# Mutating a nanobody against a bacterial universal stress protein

The target is a universal stress protein from Micrococcaceae, possibly one domain of a longer chain. Proteins of this family help bacteria cope with stress.

The binder is a nanobody. Both chains are numbered sequentially from their first residue. All structures and outcomes here are computed by a model; none is measured.

Target sequence: MIGEHDLSTRQGVLVGADGSEESIQAVGFAAAEADRTGQELTVLHAFRLPDPWLSRGMPGGDFNGIIEEEERVVLAETVAGLADTYPDLTVHQVLQTDRSPAEALLGAAKTASLLVVGSRGRGSFKRLMLGSTAHAVLAKLPCPTIITRVKPVKHKG

Starting binder sequence: QVQLVESGGGLVQAGDSLRLSCAASGRTSSTYASAWFRQAPGKEREFVAAIFSILGSTYYADSVRGRFTISKDNAKNTVNLRMNSLKSEDTAIYYCAAQLFDPSDSDGGGVLKNYWGQGTQVTVSS

This is the structural model for those sequences.
Amino acid sequence: MIGEHDLSTRQGVLVGADGSEESIQAVGFAAAEADRTGQELTVLHAFRLPDPWLSRGMPGGDFNGIIEEEERVVLAETVAGLADTYPDLTVHQVLQTDRSPAEALLGAAKTASLLVVGSRGRGSFKRLMLGSTAHAVLAKLPCPTIITRVKPVKHKG
Amino acid sequence: QVQLVESGGGLVQAGDSLRLSCAASGRTSSTYASAWFRQAPGKEREFVAAIFSILGSTYYADSVRGRFTISKDNAKNTVNLRMNSLKSEDTAIYYCAAQLFDPSDSDGGGVLKNYWGQGTQVTVSS
């Protein structure tokens, strides 16, 4: 049985990004898979902003607007270089600031052929094996899904 | 439980310099964004300065630009406000504020929450 929300043709590779080492490696994996299979890549960066601070006199807009601008840079830097490595790959950058990464990925995955996520997010404790985003994705399995991890660095002797 | 604690306030003369510090205690990741606000008697709380961790970008209220400098000390996990050329108009309670990812979120990066300190008094006499 195809997933709970699969009412249409599934297309494209979806990957979650948050600027962490885990997510950068997940994006690299997802880009290689999208290129190999002739699919487009969507790189989704999501987080939930808090209630805005009152920002009287703050230049450049409200505090949350600045956070959004900074997080757009994180997303852009995460995908920087993909066009050089994969000149035929179409990469869509999506920023969502009104929901958690899990909520965003589960929604977008309804129409995706493959979802790629890192095992942990940017603020996870280092001993944690599986973050809340990866856990939520595994509990729902909205489409075929790969969970990646950062490989240990080996010293060459 | 995260707590922000300000220090460094006091009474100084116009033209003097003062350094405020804000430390986050408890189980914390690095602050995502940090800011100083101030509230003078009978006035609304106003923004003073902010620093954002991703790019290290800093922002200042027009009234303090060129005189105040916000910075982070990552080794001490503190945010500092160096206040030069103080004026009587700078007299206020100064509040530290920070945004941290919710410690109950095991990703640590999906939900930002606001935290506030209790404030420290700065009084500038002429």
């Amino acid at each position: 049985m195809i997933g709970e929300h699969d009412l249409s043709t599934r297309q494209g590779v979806l990957v979650g990004a948050d600027g962490s080492e885990e997510s950068i490696q997940a994006v690299g994996f997802a880009a290689a898979e999208a290129d190999r299979t002739g699919q487009e890549l969507t790189v989704l960066h999501a987080f939930r902003l808090p209630d805005p601070w009152l920002s009287r006199g703050m230049p450049g807009g409200d505090f949350n607007g600045i956070i959004e601008e900074e997080e757009r840079v994180v997303l852009a830097e995460t995908v920087a270089g993909l066009a050089d490595t994969y000149p035929d790959l179409t990469v869509h950058q999506v920023l969502q600031t009104d929901r958690s990464p899990a909520e965003a990925l589960l929604g977008a995955a309804k129409t995706a052929s493959l979802l790629v996520v890192g095992s942990r997010g940017r603020g996870s404790f280092k001993r944690l094996m599986l973050g809340s985003t990866a856990h939520a994705v595994l509990a729902k399995l909205p489409c075929p899904t790969i969970i990646t991890r950062v490989k240990p660095v080996k010293h060459k002797g | 439980q995260v707590q922000l604690v300000e220090s460094g306030g006091g009474l100084v003369q116009a033209g003097d310099s003062l350094r405020l510090s804000c430390a986050a205690s408890g189980r914390t990741s690095s602050t995502y964004a940090s800011a100083w606000f101030r509230q003078a008697p009978g006035k609304e709380r106003e923004f003073v300065a902010a620093i954002f961790s991703i790019l290290g970008s800093t922002y200042y209220a027009d009234s303090v630009r060129g005189r105040f400098t916000i910075s982070k000390d990552n080794a001490k996990n503190t945010v500092n406000l160096r206040m030069n050329s103080l004026k009587s108009e700078d007299t206020a309670i100064y509040y530290c504020a920070a945004q941290l990812f919710d410690p109950s979120d095991s990703d640590g990066g999906g939900v930002l929450k606001n935290y506030w300190g209790q404030g420290t008094q700065v009084t500038v006499s002429s």

The starting site centers on a target helix that offers greasy residues (Phe63, Ile66, Ile67, Val74) alongside acidic ones (Glu70, Glu71). Binder residues Tyr32, Phe52, Ile54 and Leu55 lie against it. The long CDR3 reaches two other areas: Gln99 and Asn114 meet the target's Pro50 and Trp53, while Asp107 hydrogen-bonds around Ser132. Each mutant below is compared with the incumbent, the best design so far, which begins as the starting binder.

## Ala33Pro in CDR1

Judged against the incumbent, Ala33Pro is predicted to confer essentially no change in binding to the target. Ala33 has no steady target contact, whereas Pro33 packs against Ile67. Elsewhere, binder Ala35 loses Phe63, and Asp107 loses its packing on Gly121 and a hydrogen bond to the backbone of Ser132. The new contact may simply offset these losses. The starting binder remains the incumbent.

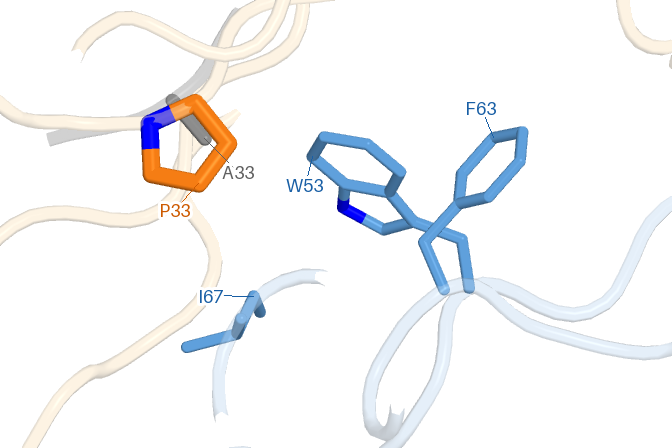
Ala33Pro in close-up, with the old side chain gray, the new one orange and target residues Trp53, Phe63 and Ile67 blue. Each close-up shows one of several predicted models, with close polar atoms joined by dashes; the text follows the consensus of the predictions, so the two can differ.

## Asp105His in CDR3

When introduced into this binder, Asp105His is predicted to have almost no effect on binding to the target. Asp105 hydrogen-bonds to target Ser132; His105 only grazes it. Binder Ser106 also loses its hydrogen bonds to Ser124 and Ser132, and Ile54 no longer packs on Glu70. The contacts alone don't show why these losses cost so little. The incumbent stays.

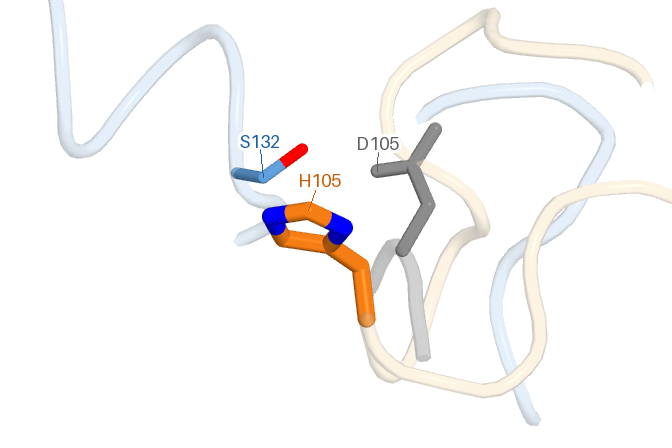
Asp105His in close-up, with target residue Ser132.

## Gly108Ala/Gly109Pro in CDR3

Gly108Ala/Gly109Pro, when placed in the incumbent, is predicted to shift binding to the target unfavorably. Both glycines lie lightly against the target, Gly108 near Gly123 and Ser124, Gly109 near Phe47, Arg122 and Gly123. Neither replacement keeps a steady contact. Binder Asp105 loses Ser132, Ser106 loses Ser124 and Ile54 loses Glu70, although Arg27 gains Phe125. The added bulk may disturb this close approach, but the pair can't be split into separate effects. The incumbent stays.

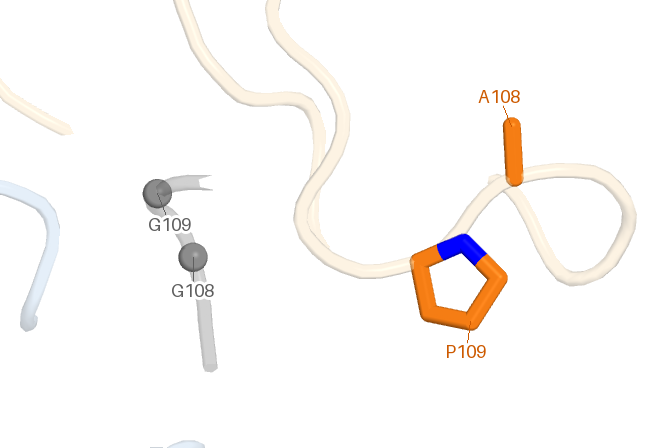
Gly108Ala/Gly109Pro, with the old binder laid onto the new pose; no target residue is close enough to be drawn.

## Ala97Val/Gly109Arg in CDR3

Note on Ala97Val/Gly109Arg: predicted binding goes down, and by a large margin. In the incumbent, Ala97 packs on target Trp53, and Gly109 sits lightly beside Phe47, Arg122 and Gly123. The model can't settle on a reliable placement for this mutant, so its new contacts can't be read. One possible factor is charge, since Arg109 would arrive near the target's own Arg122. Which mutation does more harm is unknown. The incumbent stays.

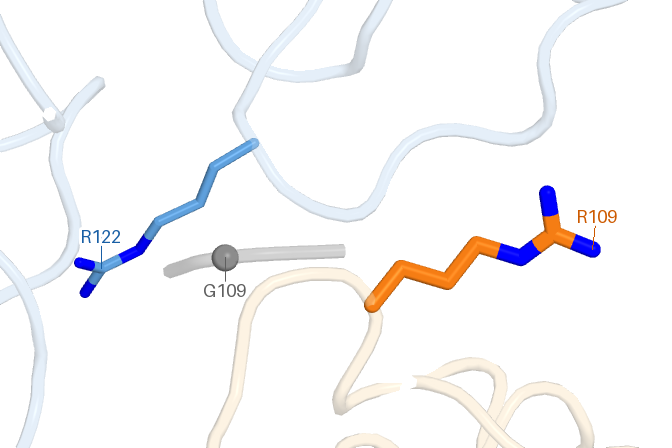
Gly109Arg, with the mutant laid onto the earlier design's pose and target residue Arg122 shown.

## Phe52Tyr/Ala97Leu in CDR2 and CDR3

Judged against the incumbent, Phe52Tyr/Ala97Leu is predicted to confer diminished binding to the target. Phe52 packs on Phe63, Ile66, Ile67 and Glu70 of the helix; Tyr52 keeps only Glu70. Leu97 holds Trp53 and adds Phe63, while binder Tyr59 gains a hydrogen bond to Glu70. Those gains don't rescue the mutant. Tyrosine's added polarity may suit the greasy part of the helix poorly, though Ala97Leu could share the blame. The incumbent stays.

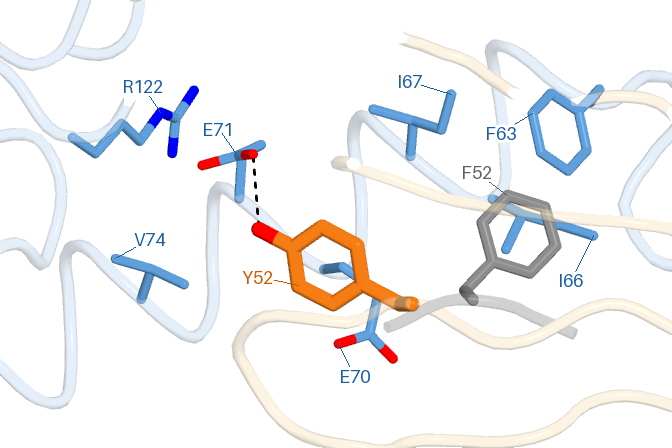
Phe52Tyr in close-up, with target residues Phe63, Ile66, Ile67, Glu70, Glu71, Val74 and Arg122.

## Asp105Glu/Gly110Thr in CDR3

When introduced into this binder, Asp105Glu/Gly110Thr is predicted to have almost no effect on binding to the target. Glu105 loses the hydrogen bond that Asp105 makes to Ser132. Gly110 gives up a backbone-to-backbone hydrogen bond with Arg48, and Thr110 merely brushes Pro101, Ser132 and Thr133. In return, binder Arg27 and Pro103 pack on Phe125, and Phe101 packs on Gly123. These new contacts may balance the lost ones. The incumbent stays.

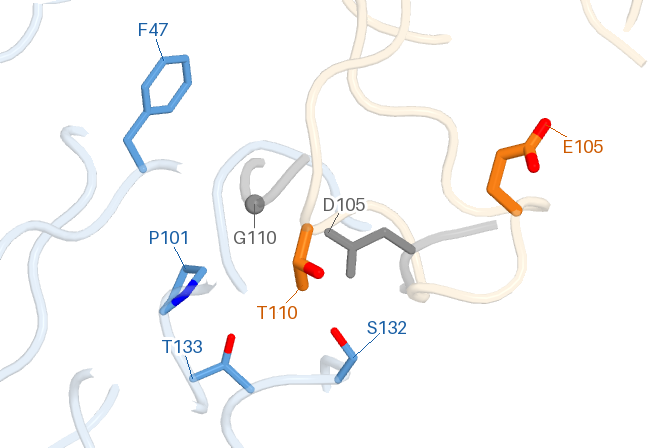
Asp105Glu/Gly110Thr in close-up, with target residues Phe47, Pro101, Ser132 and Thr133.

## Val111Tyr/Leu112Glu in CDR3

Val111Tyr/Leu112Glu, when placed in the incumbent, is predicted to shift binding to the target very unfavorably. Leu112 packs on Phe47, Pro50 and Ile67 and shares a backbone hydrogen bond with Arg48; Glu112 has no steady contact. Tyr111 does pack on Phe47, where Val111 only skims Arg48. The whole pose moves, and binder Tyr32 loses its hydrogen bond to Glu71. A charged side chain probably fits badly among these greasy target residues, but the part played by Tyr111 isn't isolated. The incumbent stays.

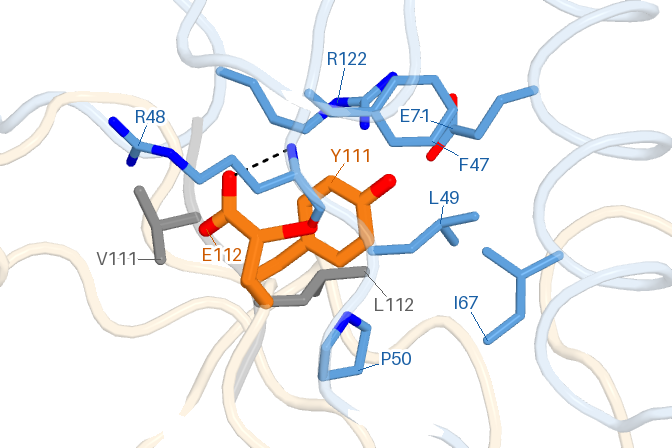
Val111Tyr/Leu112Glu in close-up, with target residues Phe47, Arg48, Leu49, Pro50, Ile67, Glu71 and Arg122.

## Phe52Met in CDR2

Note on Phe52Met: predicted binding stays more or less put. Met52 packs on the same four helix residues as Phe52: Phe63, Ile66, Ile67 and Glu70. Around it, binder Tyr59 gains a hydrogen bond to Glu70, while Ala35 loses Phe63 and Phe101 loses Arg122. Methionine is also large and nonpolar, which probably explains why it can stand in for phenylalanine here. The incumbent stays.

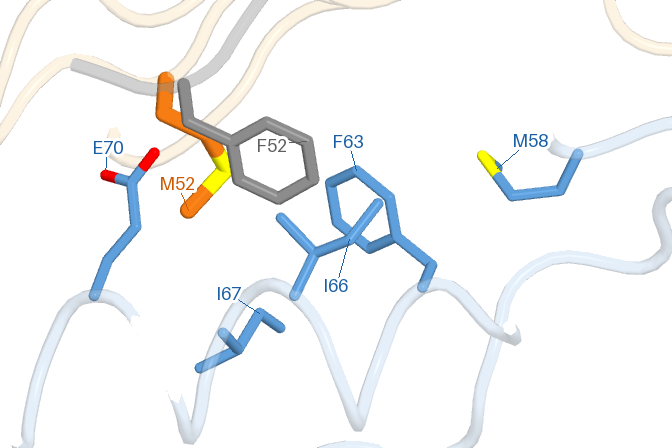
Phe52Met in close-up, with target residues Met58, Phe63, Ile66, Ile67 and Glu70.

## Tyr32Phe/Ser106Asp in CDR1 and CDR3

Judged against the incumbent, Tyr32Phe/Ser106Asp is predicted to confer essentially no change in binding to the target. Tyr32 packs on Ile67 and Glu71 and hydrogen-bonds to Glu71. Phe32, lacking the hydroxyl, loses that bond and packs on Arg122 instead. Ser106 bonds to Ser124 through its backbone and to Ser132 through its side chain; Asp106 keeps only a backbone hydrogen bond to Ser132. New packing by binder Arg27 and Phe101 may compensate. The incumbent stays.

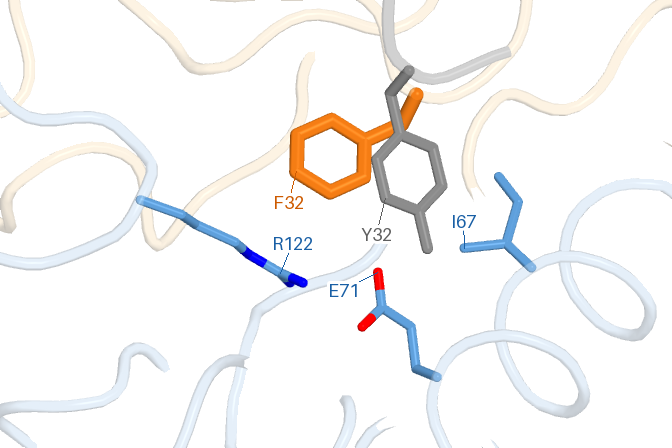
Tyr32Phe in close-up, with target residues Ile67, Glu71 and Arg122.

## Ser106Thr in CDR3

When introduced into this binder, Ser106Thr is predicted to have almost no effect on binding to the target. Like Asp106, Thr106 makes a backbone hydrogen bond to Ser132, replacing the two bonds of Ser106. Neighboring Asp105 loses Ser132, and Asp107 loses its contacts with Gly121 and Gly123. The contacts don't explain why so many losses leave the prediction level. The incumbent stays.

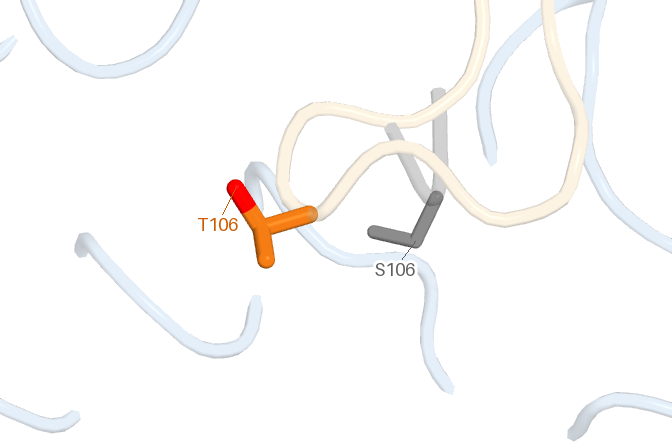
Ser106Thr, with the old binder laid onto the new pose; no target residue is close enough to be drawn.

## Gln99Phe in CDR3

Gln99Phe, when placed in the incumbent, is predicted to shift binding to the target favorably. Gln99 packs on Pro50 and Trp53; Phe99 packs on Met58 and Phe63. The pose shifts with it. Binder Phe47 gains Ile66 and Leu55 gains Val74, while Glu44 loses its salt bridge with Arg56. A greasy aromatic ring likely suits Met58 and Phe63 better than a polar amide does. This mutant becomes the incumbent.

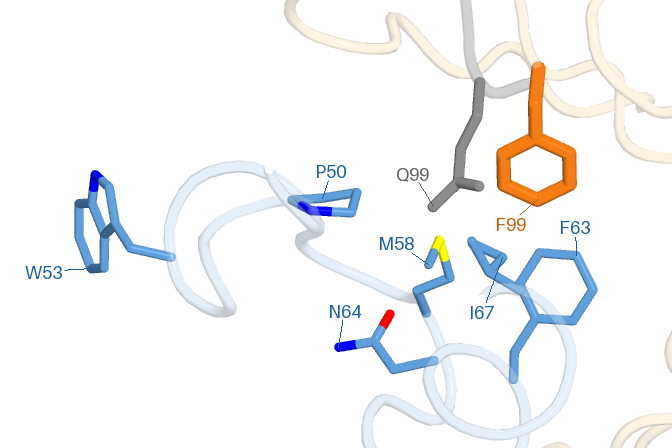
Gln99Phe in close-up, with target residues Pro50, Trp53, Met58, Phe63, Asn64 and Ile67.

## Asn114Ala in CDR3

Note on Asn114Ala: predicted binding goes up. In the shifted pose, Asn114 only skims target Leu54 and Ser55, and Ala114 makes no steady contact at all. The gains are in its neighbors: binder Phe99 and Trp116 both now pack on Pro59, at the cost of Ala35's contact with Phe63. The smaller side chain may leave those aromatics more room. This mutant, carrying Gln99Phe and Asn114Ala, is the new incumbent.

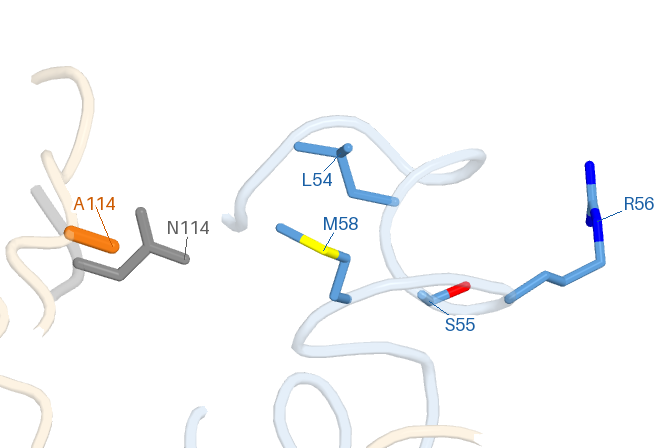
Asn114Ala in close-up, with target residues Leu54, Ser55, Arg56 and Met58.

## Leu55Phe in CDR2

Judged against the incumbent, Leu55Phe is predicted to confer diminished binding to the target. Phe55 packs on the same helix residues as Leu55: Val73, Val74 and Glu77. The losses lie elsewhere, as binder Phe37 and Phe99 let go of Pro59 and Ile54 lets go of Gly19. The larger ring may force small adjustments across the interface. The incumbent stays.

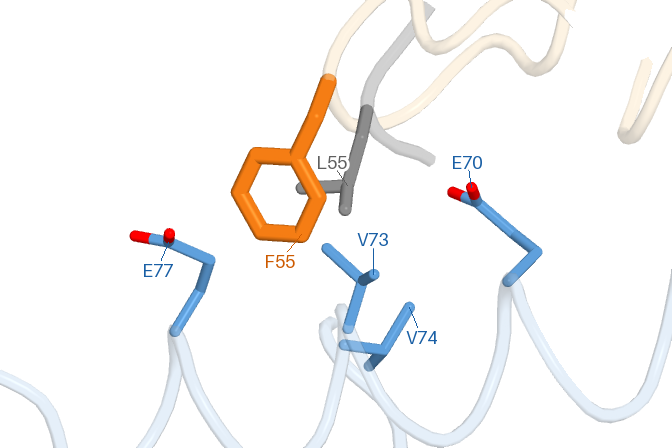
Leu55Phe in close-up, with target residues Glu70, Val73, Val74 and Glu77.

## Phe99Gln in CDR3

When introduced into this binder, Phe99Gln is predicted to impair binding to the target severely. It restores the original residue at position 99 while keeping Ala114. Phe99 packs on Pro59 and Phe63; Gln99 packs on Pro50, Leu54 and Phe63. The pose shifts, and binder Phe37 loses Pro59 while Tyr59 loses Glu69. The result fits the earlier inference that this site favors a nonpolar aromatic over a polar side chain. The incumbent stays.

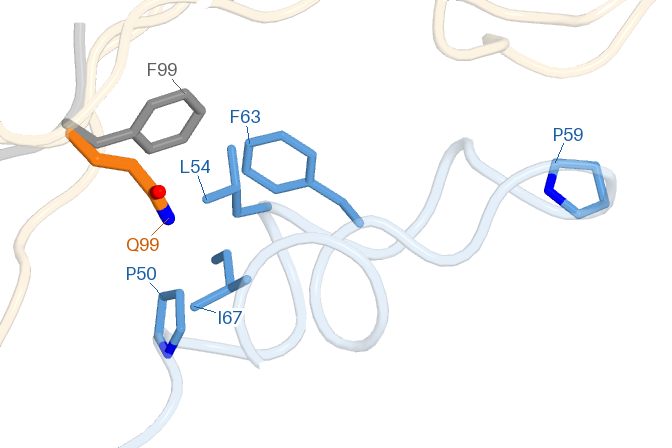
Phe99Gln in close-up, with target residues Pro50, Leu54, Pro59, Phe63 and Ile67.

## Leu55Trp/Leu112Met in CDR2 and CDR3

Leu55Trp/Leu112Met, when placed in the incumbent, is predicted to shift binding to the target very unfavorably. Trp55 packs on Glu70 and Val73, giving up Leu55's contacts with Val74 and Glu77. Met112 actually gains, packing on Pro50 and Ile67, which Leu112 only grazes, and forming a backbone hydrogen bond with Arg48. The pose shifts again, and Phe37 loses Pro59. Tryptophan's bulk may be too much beside the helix, but the two mutations aren't separated. The incumbent stays.

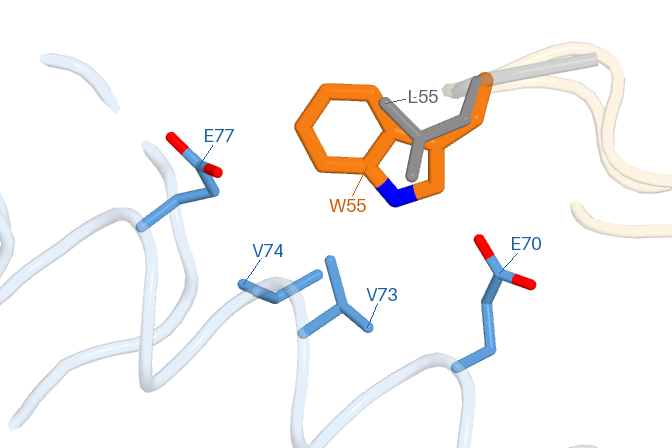
Leu55Trp, with the old binder laid onto the new pose and target residues Glu70, Val73, Val74 and Glu77.

## Gly110Asp/Leu112Ile in CDR3

Note on Gly110Asp/Leu112Ile: predicted binding goes up. Gly110 barely meets Arg48, whereas Asp110 packs on Phe47. Leu112 grazes Pro50 and Ile67, whereas Ile112 packs on Met58. Isoleucine's nonpolar side chain probably suits Met58, but the gain belongs to the pair, and neither mutation can claim it alone. This mutant becomes the incumbent.

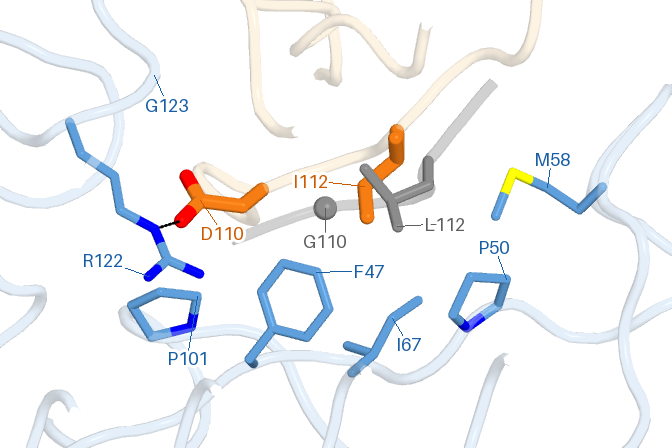
Gly110Asp/Leu112Ile in close-up, with target residues Phe47, Pro50, Met58, Ile67, Pro101, Arg122 and Gly123.

## Asp105Leu in CDR3

Judged against the incumbent, Asp105Leu is predicted to confer essentially no change in binding to the target. Asp105 no longer has a steady target contact in this pose, and Leu105 has none either. With little there to gain or lose, a flat result is unsurprising. The incumbent stays.

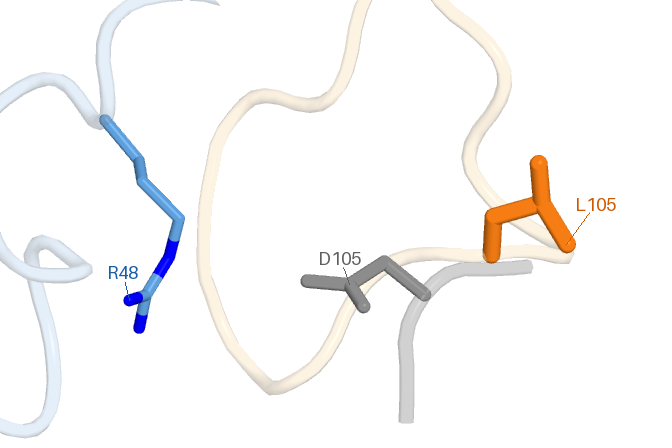
Asp105Leu in close-up, with target residue Arg48.

## The final design

The best design overall carries Gln99Phe, Asn114Ala, Gly110Asp and Leu112Ile. Its predicted binding is far better than that of the starting binder, and the model places it on the target with confidence.

Final binder sequence: QVQLVESGGGLVQAGDSLRLSCAASGRTSSTYASAWFRQAPGKEREFVAAIFSILGSTYYADSVRGRFTISKDNAKNTVNLRMNSLKSEDTAIYYCAAFLFDPSDSDGGDVIKAYWGQGTQVTVSS

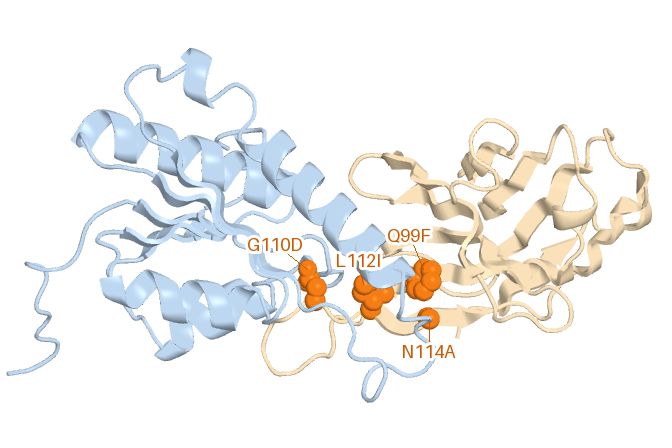
The whole final complex, with the target pale blue, the binder pale orange and the side chains that differ from the start shown as orange spheres.

## What this target wants from a binder

The predictions favor a greasy surface laid along the target helix, with a few polar contacts at its acidic residues. Position 52 needs a large nonpolar side chain: phenylalanine and methionine score alike, while tyrosine appears only in a weaker pair. At position 55, leucine fits Val73, Val74 and Glu77. Phenylalanine is worse there, and tryptophan belongs to a much worse pair.

Position 99 gives the clearest lesson. Phenylalanine against Met58, Pro59 and Phe63 is favored over glutamine, whether the mutation is made or reversed. Nearby, binder Phe37 and Trp116 also reach Pro59, and a small alanine at 114 is favored over asparagine.

Position 112 appears to want a nonpolar side chain. Isoleucine is in a winning pair and glutamate in a badly losing one, though methionine's losing pair leaves the preferred shape unsettled. Aspartate at 110 is supported only alongside Ile112.

For polar contacts, the final model has Ser57 and Tyr59 hydrogen-bonding to Glu70, and Tyr32 to Glu71. The bond from Tyr32 may be dispensable, since Phe32 costs nothing in its pair. Positions 105 and 106 tolerate every change tried, so they offer little leverage.

The predictions advise caution with bulk at Ala97 and Gly109, and with charge at 112. The evidence at all three comes from paired mutations, so each warning remains provisional.